# Exploring a nanobody interface with a DUF1508 protein

The target is a DUF1508 domain-containing protein from Methylobacterium, and the sequence used here may be just one domain of it.

Target sequence: MSENSSTPYTIEISPITKPAGQYQWAIRRNGKLIERSDRPHPTEAKAEASALAAVERSMHSATSGRW

Its binding site combines strands near the N-terminus, one face of a helix and the C-terminal tail. The binder is a nanobody (VHH), which reaches these surfaces mainly through its loops CDR1, CDR2 and CDR3.

Starting design: EVQLVESGGGLVQPGGSLRLSCAASGRTSSLLVMAWYRQAPGKGRELVAGIWLSGRTDYADSVKGRFTISRDNAKNTLYLQMNSLRPEDTAVYYCAAQSIRRFSPLSGVHEAYDYWGQGTLVTVSS

The predicted pose of the binder on its target:
Amino acid sequence: MSENSSTPYTIEISPITKPAGQYQWAIRRNGKLIERSDRPHPTEAKAEASALAAVERSMHSATSGRW
Amino acid sequence: EVQLVESGGGLVQPGGSLRLSCAASGRTSSLLVMAWYRQAPGKGRELVAGIWLSGRTDYADSVKGRFTISRDNAKNTLYLQMNSLRPEDTAVYYCAAQSIRRFSPLSGVHEAYDYWGQGTLVTVSS
């Protein structure tokens, strides 16, 4: 079973034009920008993996919740 | 959508061992963290162990040194190895996972969910 998460993080993935066909990400906590990608990613999936790692780093530098 | 199914529970004598498994299926690539929780009769649900995307693990003090959480990414399976079991470990054990809200031009919006299995009973007889 599943339920809506209380985690405050959101990952945004968007295409970029230089170079075209690649992707960037941003992560937000409670709507506030925390970090943006520092390099382009060749697929949405790779951008997502990089963004998830950034979310984990952000949670560990704040008081982390266990899940 | 992610589905979690636990197995491996049963009746065991004090000092014994059990290995719990949690099979995850569906969109598992979006999961940030997976964990085991347990709920003993008359008590609230408590965290037992968690494992993050990076492989970092956390344990409740009551199980440190006796329990080991691990993950097999090829099989999308979470494990809990429980050694030196005690009567107070008796509980229903739940697999849990958390996803993160995400949106993108290819996939659209994916809402965040906390996912729970239905539980597997572990009984340690005194």

Every structure and outcome here is computed, and none has been measured. Residues are numbered sequentially along each chain, without an antibody numbering scheme. Each trial makes substitutions in the current lead, meaning the best design so far, and is compared with it.

## Trial 1: S104Y

Problem: Is S104Y likely to strengthen, weaken or preserve binding?

Solution: It weakens binding, by this prediction. The CDR3 serine lies against target I13 and hydrogen-bonds to target E44. Tyrosine may be too bulky here, but the variant cannot be placed reliably, so its contacts are unknown. Serine stays.

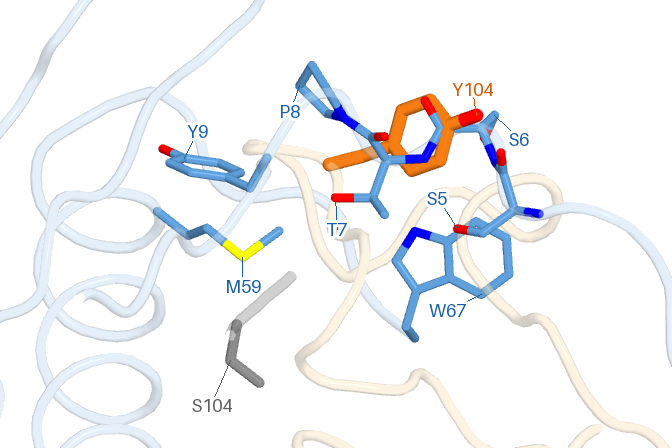
S104Y is overlaid on the earlier design's pose, with the old side chain gray, the new one orange and target residues including Y9, M59 and W67 blue. In every panel, a dashed line is a polar contact in that particular model; the text counts only contacts that most of the models share.

## Trial 2: Q98L

Problem: What is the verdict on Q98L?

Solution: Neutral, as modelled. In CDR3, glutamine's hydrogen bond to target S5 gives way to leucine packing against target W67, while binder R101 loses contact with target T10. The gain may offset the losses, and the substitution is not kept.

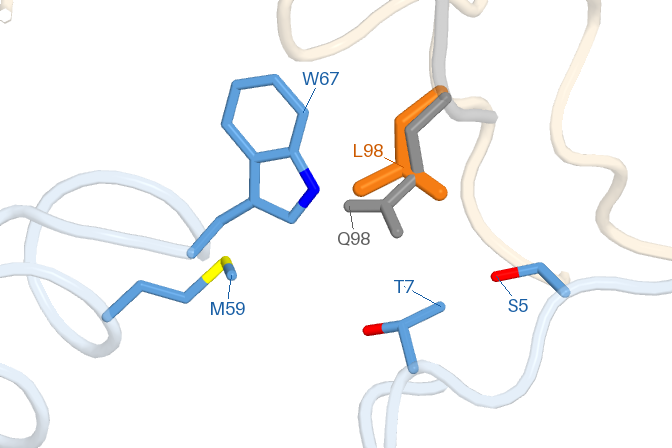
Q98L is shown with target S5, T7, M59 and W67.

## Trial 3: D114L

Problem: I need a binder at least as good as the current lead. Does D114L clear that bar?

Solution: No, it is predicted to fall far short. This CDR3 aspartate pairs its backbone with that of target E3 and hydrogen-bonds to target S5. Leucine's side chain cannot hydrogen-bond, which might unsettle this stretch, though there is no dependable model of the variant to check. Aspartate remains.

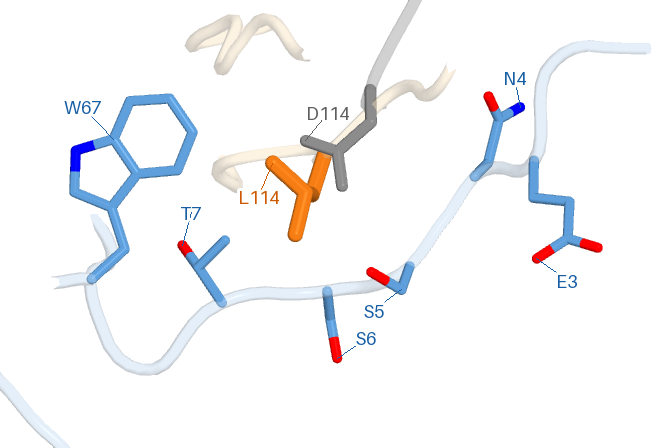
D114L appears with target residues including E3, N4 and S5.

## Trial 4: R102V

Problem: True or false: R102V would cost the nanobody some binding.

Solution: False; it is predicted to gain binding. The CDR3 arginine touches target I11 and I13 and forms a salt bridge with target E48. Valine keeps only packing against I11 and E48. Its branched side chain favors an extended backbone, which may suit a segment paired with the target's strand. R102V joins the current lead.

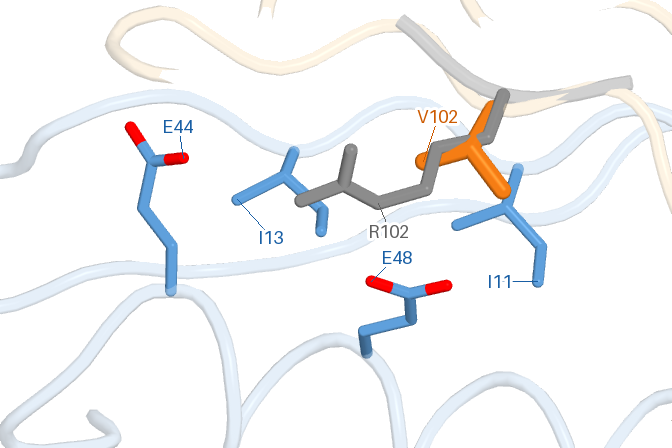
R102V is shown with target I11, I13, E44 and E48.

## Trial 5: S54N

Problem: Is binding lower or higher after S54N?

Solution: Much lower, by this prediction. The CDR2 serine hydrogen-bonds to target E56 through both backbone and side chain. Asparagine is also polar, but its extra length may spoil that geometry. The variant has no trustworthy placement to confirm this, and it is set aside.

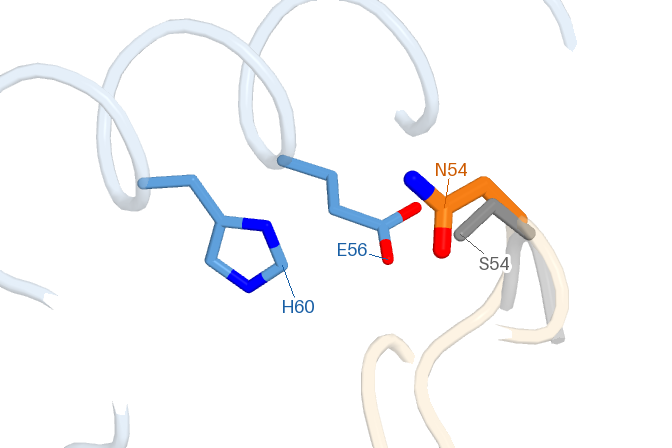
S54N appears with target E56 and H60.

## Trial 6: S104Y alongside V102

Problem: With V102 in the binder, would you expect S104Y to strengthen, weaken or preserve binding?

Solution: It weakens binding greatly, by this estimate. The serine still hydrogen-bonds to target E44 in the current lead, and the tyrosine variant again has an uncertain position. The smaller neighbor does not appear to make the ring acceptable, so serine stays.

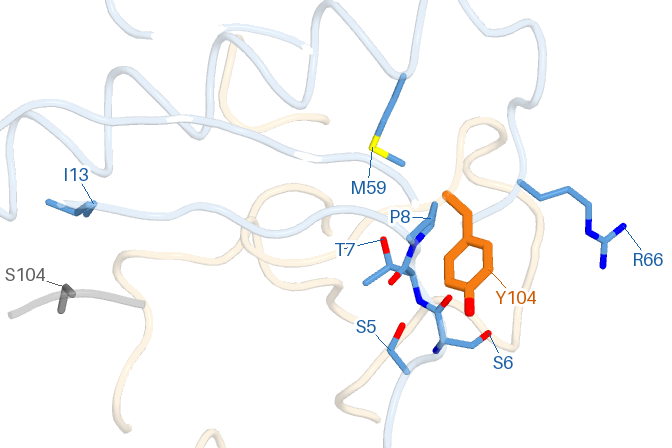
S104Y is overlaid on the earlier design's pose, with target residues including I13, M59 and R66.

## Trial 7: W52F

Problem: What is the verdict on W52F?

Solution: Detrimental, as modelled. The CDR2 tryptophan rests against target E56, M59 and H60. Phenylalanine keeps those partners and adds target W67, so the contacts alone do not explain the loss. Tryptophan, whose broader ring may cover the helix better, is retained.

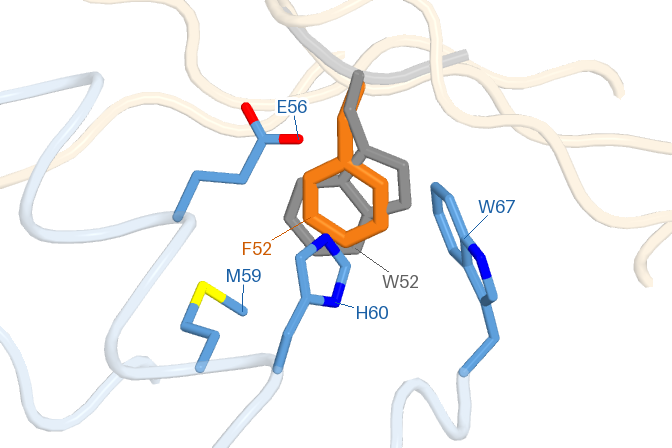
W52F is shown with target E56, M59, H60 and W67.

## Trial 8: I100V

Problem: Does I100V at least match the current lead?

Solution: Yes, and it is predicted to surpass it. The CDR3 isoleucine contacts target Y9, L52 and V55, whereas valine contacts Y9, I11 and L52. Being one carbon smaller, it may settle more easily between strand and helix. I100V is carried forward.

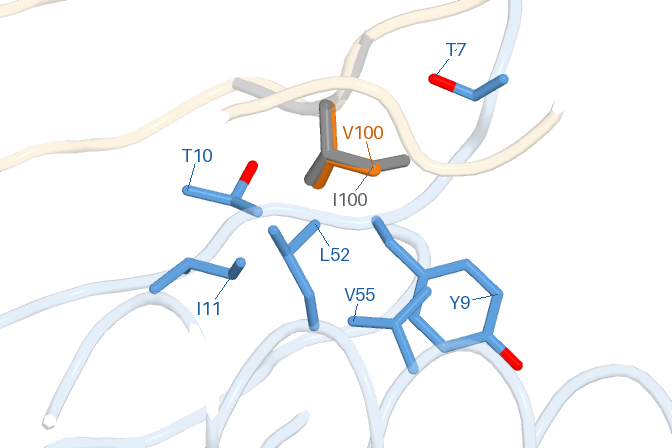
I100V appears with target residues including Y9, I11, L52 and V55.

## Trial 9: F103E

Problem: True or false: F103E would give up some binding.

Solution: False; predicted binding improves. Like phenylalanine, glutamate at this CDR3 position touches target T10 and makes backbone hydrogen bonds with target I11 and I13. It also contacts target E12, despite their like charges. Binder S107 gains hydrogen bonds to target E44, so the benefit may come from an adjustment of the loop. F103E enters the current lead.

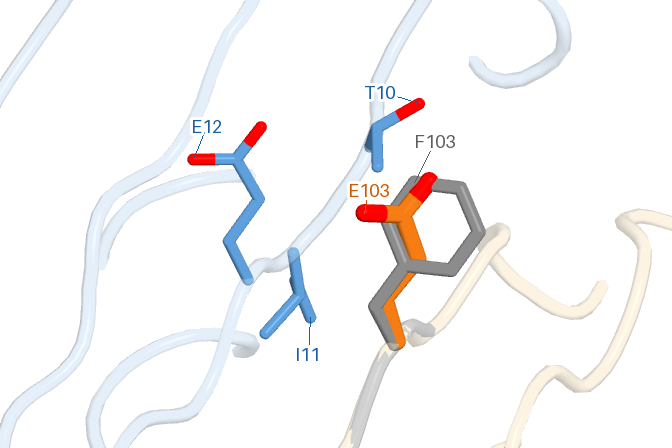
F103E is shown with target T10, I11 and E12.

## Trial 10: S107K

Problem: Is binding lower or higher after S107K?

Solution: Neither; it is predicted to be essentially the same. The CDR3 serine's hydrogen bonds to target E44 disappear, and lysine only grazes that residue despite its opposite charge. This casts doubt on those bonds as the reason for the previous gain. The current lead is unchanged.

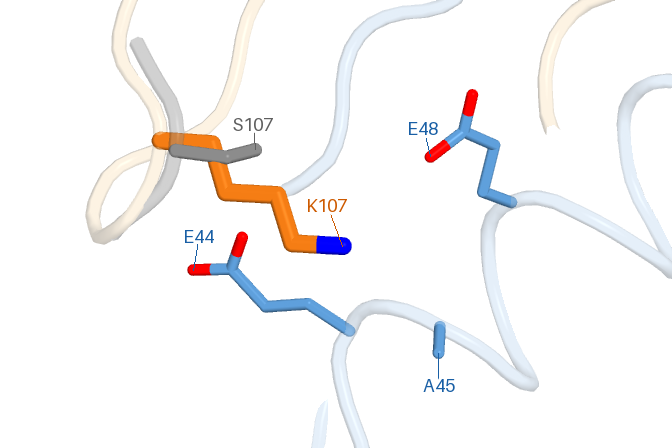
S107K appears with target E44, A45 and E48.

## Trial 11: S54Y

Problem: What is your best estimate: does S54Y strengthen, weaken or preserve binding?

Solution: It sharply weakens predicted binding. Tyrosine keeps the backbone hydrogen bond to target E56, touches target A53 and bonds to the backbone of target A49. However, serine's side-chain bond to E56 is gone, and binder L32, W52 and L53 each lose an interaction with the helix. The ring may be displacing its neighbors, and it is not kept.

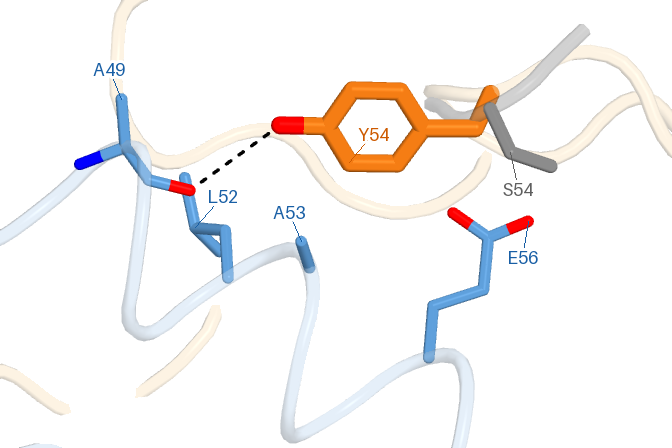
S54Y is shown with target A49, L52, A53 and E56.

## Trial 12: L53Y/V100M

Problem: What is the verdict on L53Y/V100M?

Solution: Detrimental, by this prediction. In CDR2, tyrosine keeps leucine's contact with target L52 and adds target A49, but loses a backbone hydrogen bond to target E56. In CDR3, methionine gives up target Y9 and reaches T7 and M59, while binder Y37 and Q98 lose contact with target W67. Either larger residue could be crowding the interface, and neither is retained.

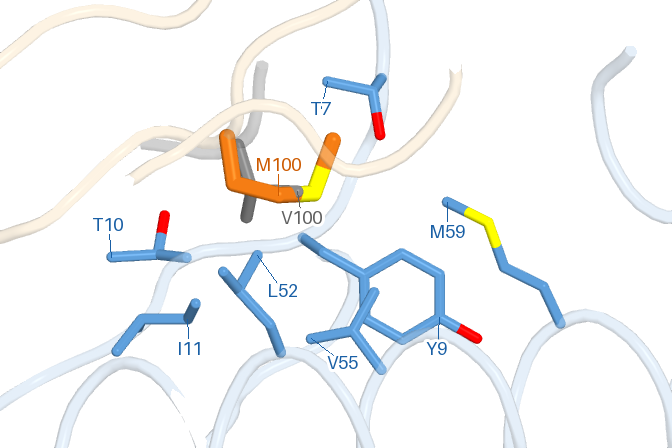
V100M appears with target residues including T7, Y9, I11, L52 and M59.

## Trial 13: L106Y

Problem: If the current lead sets the bar, does L106Y reach it?

Solution: Yes, it is predicted to match it. The CDR3 leucine packs against target E44 and bonds to it through the backbone, while tyrosine lies against target P15 and Y23. Binder S104 and P105 lose some packing too. The exchange seems roughly even, and leucine stays.

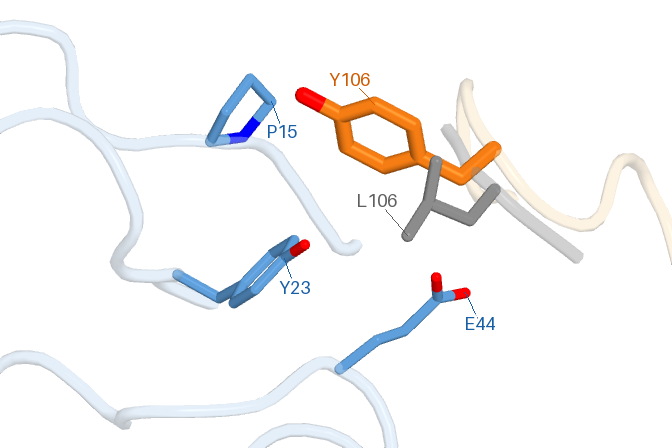
L106Y is shown with target P15, Y23 and E44.

## Trial 14: S104I

Problem: True or false: S104I would cost some binding.

Solution: False; binding is predicted to hold. Isoleucine loses serine's hydrogen bond to target E44 and only brushes E44 and target I13. Binder P105 loses packing, while binder V102, Y115 and W116 gain contacts. The bond thus looks dispensable, suggesting that tyrosine's difficulty here is size or shape. The current lead stands.

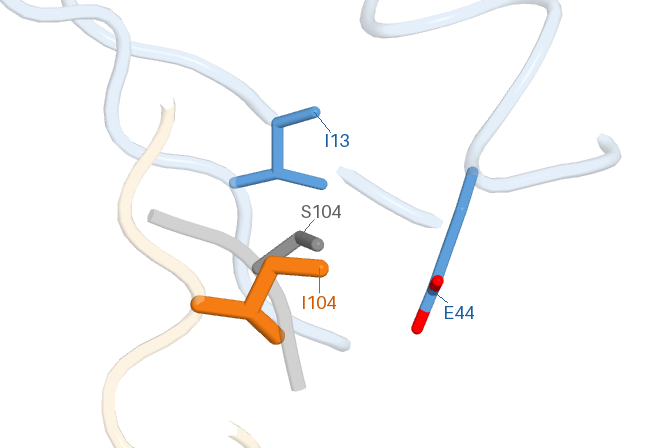
S104I appears with target I13 and E44.

## Trial 15: W52Y/S54H

Problem: Is binding lower or higher after W52Y/S54H?

Solution: Far lower, as computed. Tyrosine gives up tryptophan's contact with target H60 for packing and a hydrogen bond with target W67. Histidine preserves serine's hydrogen bonds to target E56 and also touches target A53. These contacts hardly explain so large a drop. Both positions have resisted other substitutions, so either could contribute, and the pair is dropped.

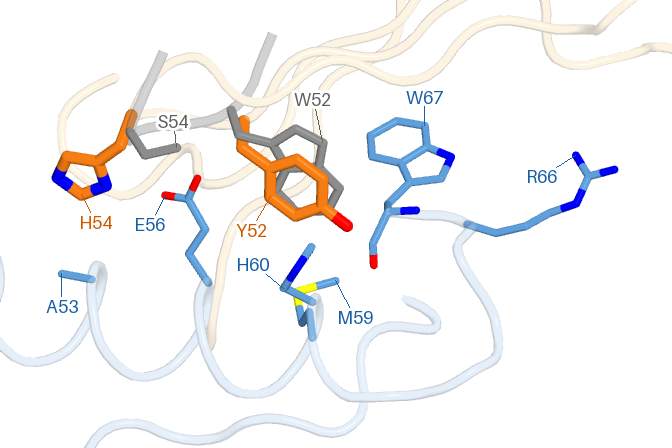
W52Y/S54H is shown with target residues including A53, E56, H60 and W67.

## Trial 16: L53V/P105Q

Problem: Would you expect L53V/P105Q to strengthen, weaken or preserve binding?

Solution: It strengthens binding, by this estimate. Valine packs against target L52 and E56, without leucine's backbone hydrogen bond to E56. In CDR3, glutamine keeps proline's contacts with target S14 and P15 and adds a backbone hydrogen bond with target I13, while binder L106 shifts from target E44 to Y23. Proline lacks a backbone NH, so replacing it may extend the strand pairing, but neither substitution is tested alone. Both are carried forward.

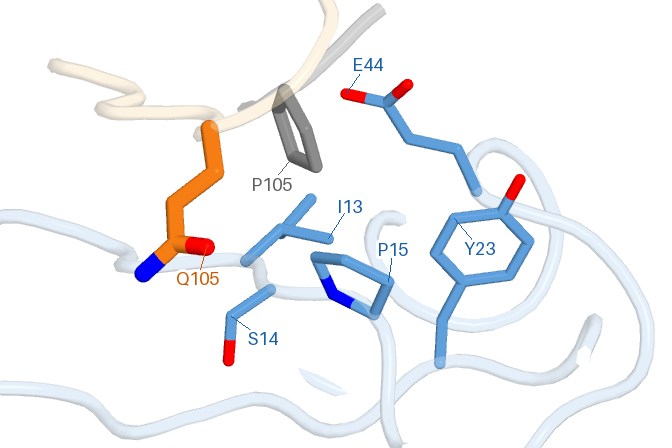
P105Q appears with target I13, S14, P15, Y23 and E44.

## Trial 17: S29N

Problem: What is the verdict on S29N?

Solution: Neutral, as modelled. Serine and asparagine at this CDR1 position both merely skim target E48 and L52, probably leaving little to gain or lose. Serine stays.

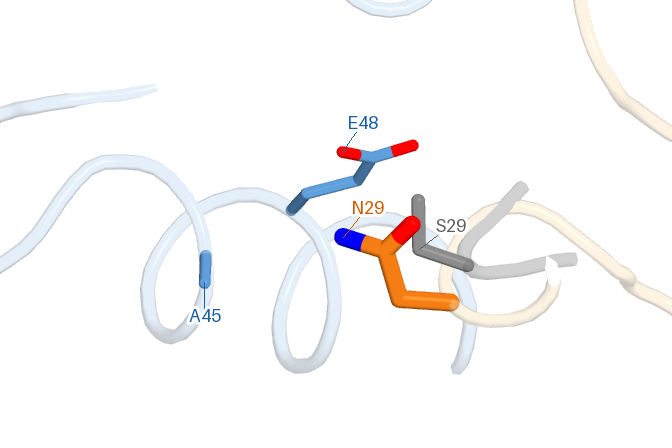
S29N is shown with target A45 and E48.

## The resulting design: L53V/I100V/R102V/F103E/P105Q

The best design of the series is predicted to bind far better than the start, and its interface is modelled with confidence.

Final sequence: EVQLVESGGGLVQPGGSLRLSCAASGRTSSLLVMAWYRQAPGKGRELVAGIWVSGRTDYADSVKGRFTISRDNAKNTLYLQMNSLRPEDTAVYYCAAQSVRVESQLSGVHEAYDYWGQGTLVTVSS

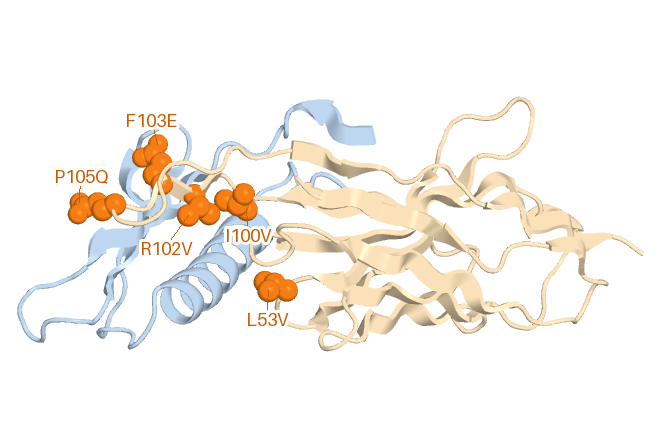
The whole complex shows the target in pale blue and the binder in pale orange, with side chains that differ from the start as orange spheres.

## What this target wants from a binder

The predictions favor a CDR3 that pairs its backbone with the target's strand, through binder positions 101, 103 and 105 against target I11 and I13. Compact, hydrophobic valines suit binder positions 100 and 102, and glutamate does better than phenylalanine at 103. Glutamine at 105 is favored together with valine at 53. Binder position 114, beside the target's N-terminal strand, strongly prefers aspartate to leucine.

Along the helix, the models favor tryptophan at binder position 52, over target E56 and M59, and a small serine at 54 that hydrogen-bonds to E56. Binder positions 29, 98, 106 and 107 tolerate the alternatives tried. The predictions argue against larger residues at 54, phenylalanine at 52, tyrosine at 104, and enlarging 53 and 100 together, even where a substitution reaches new target residues.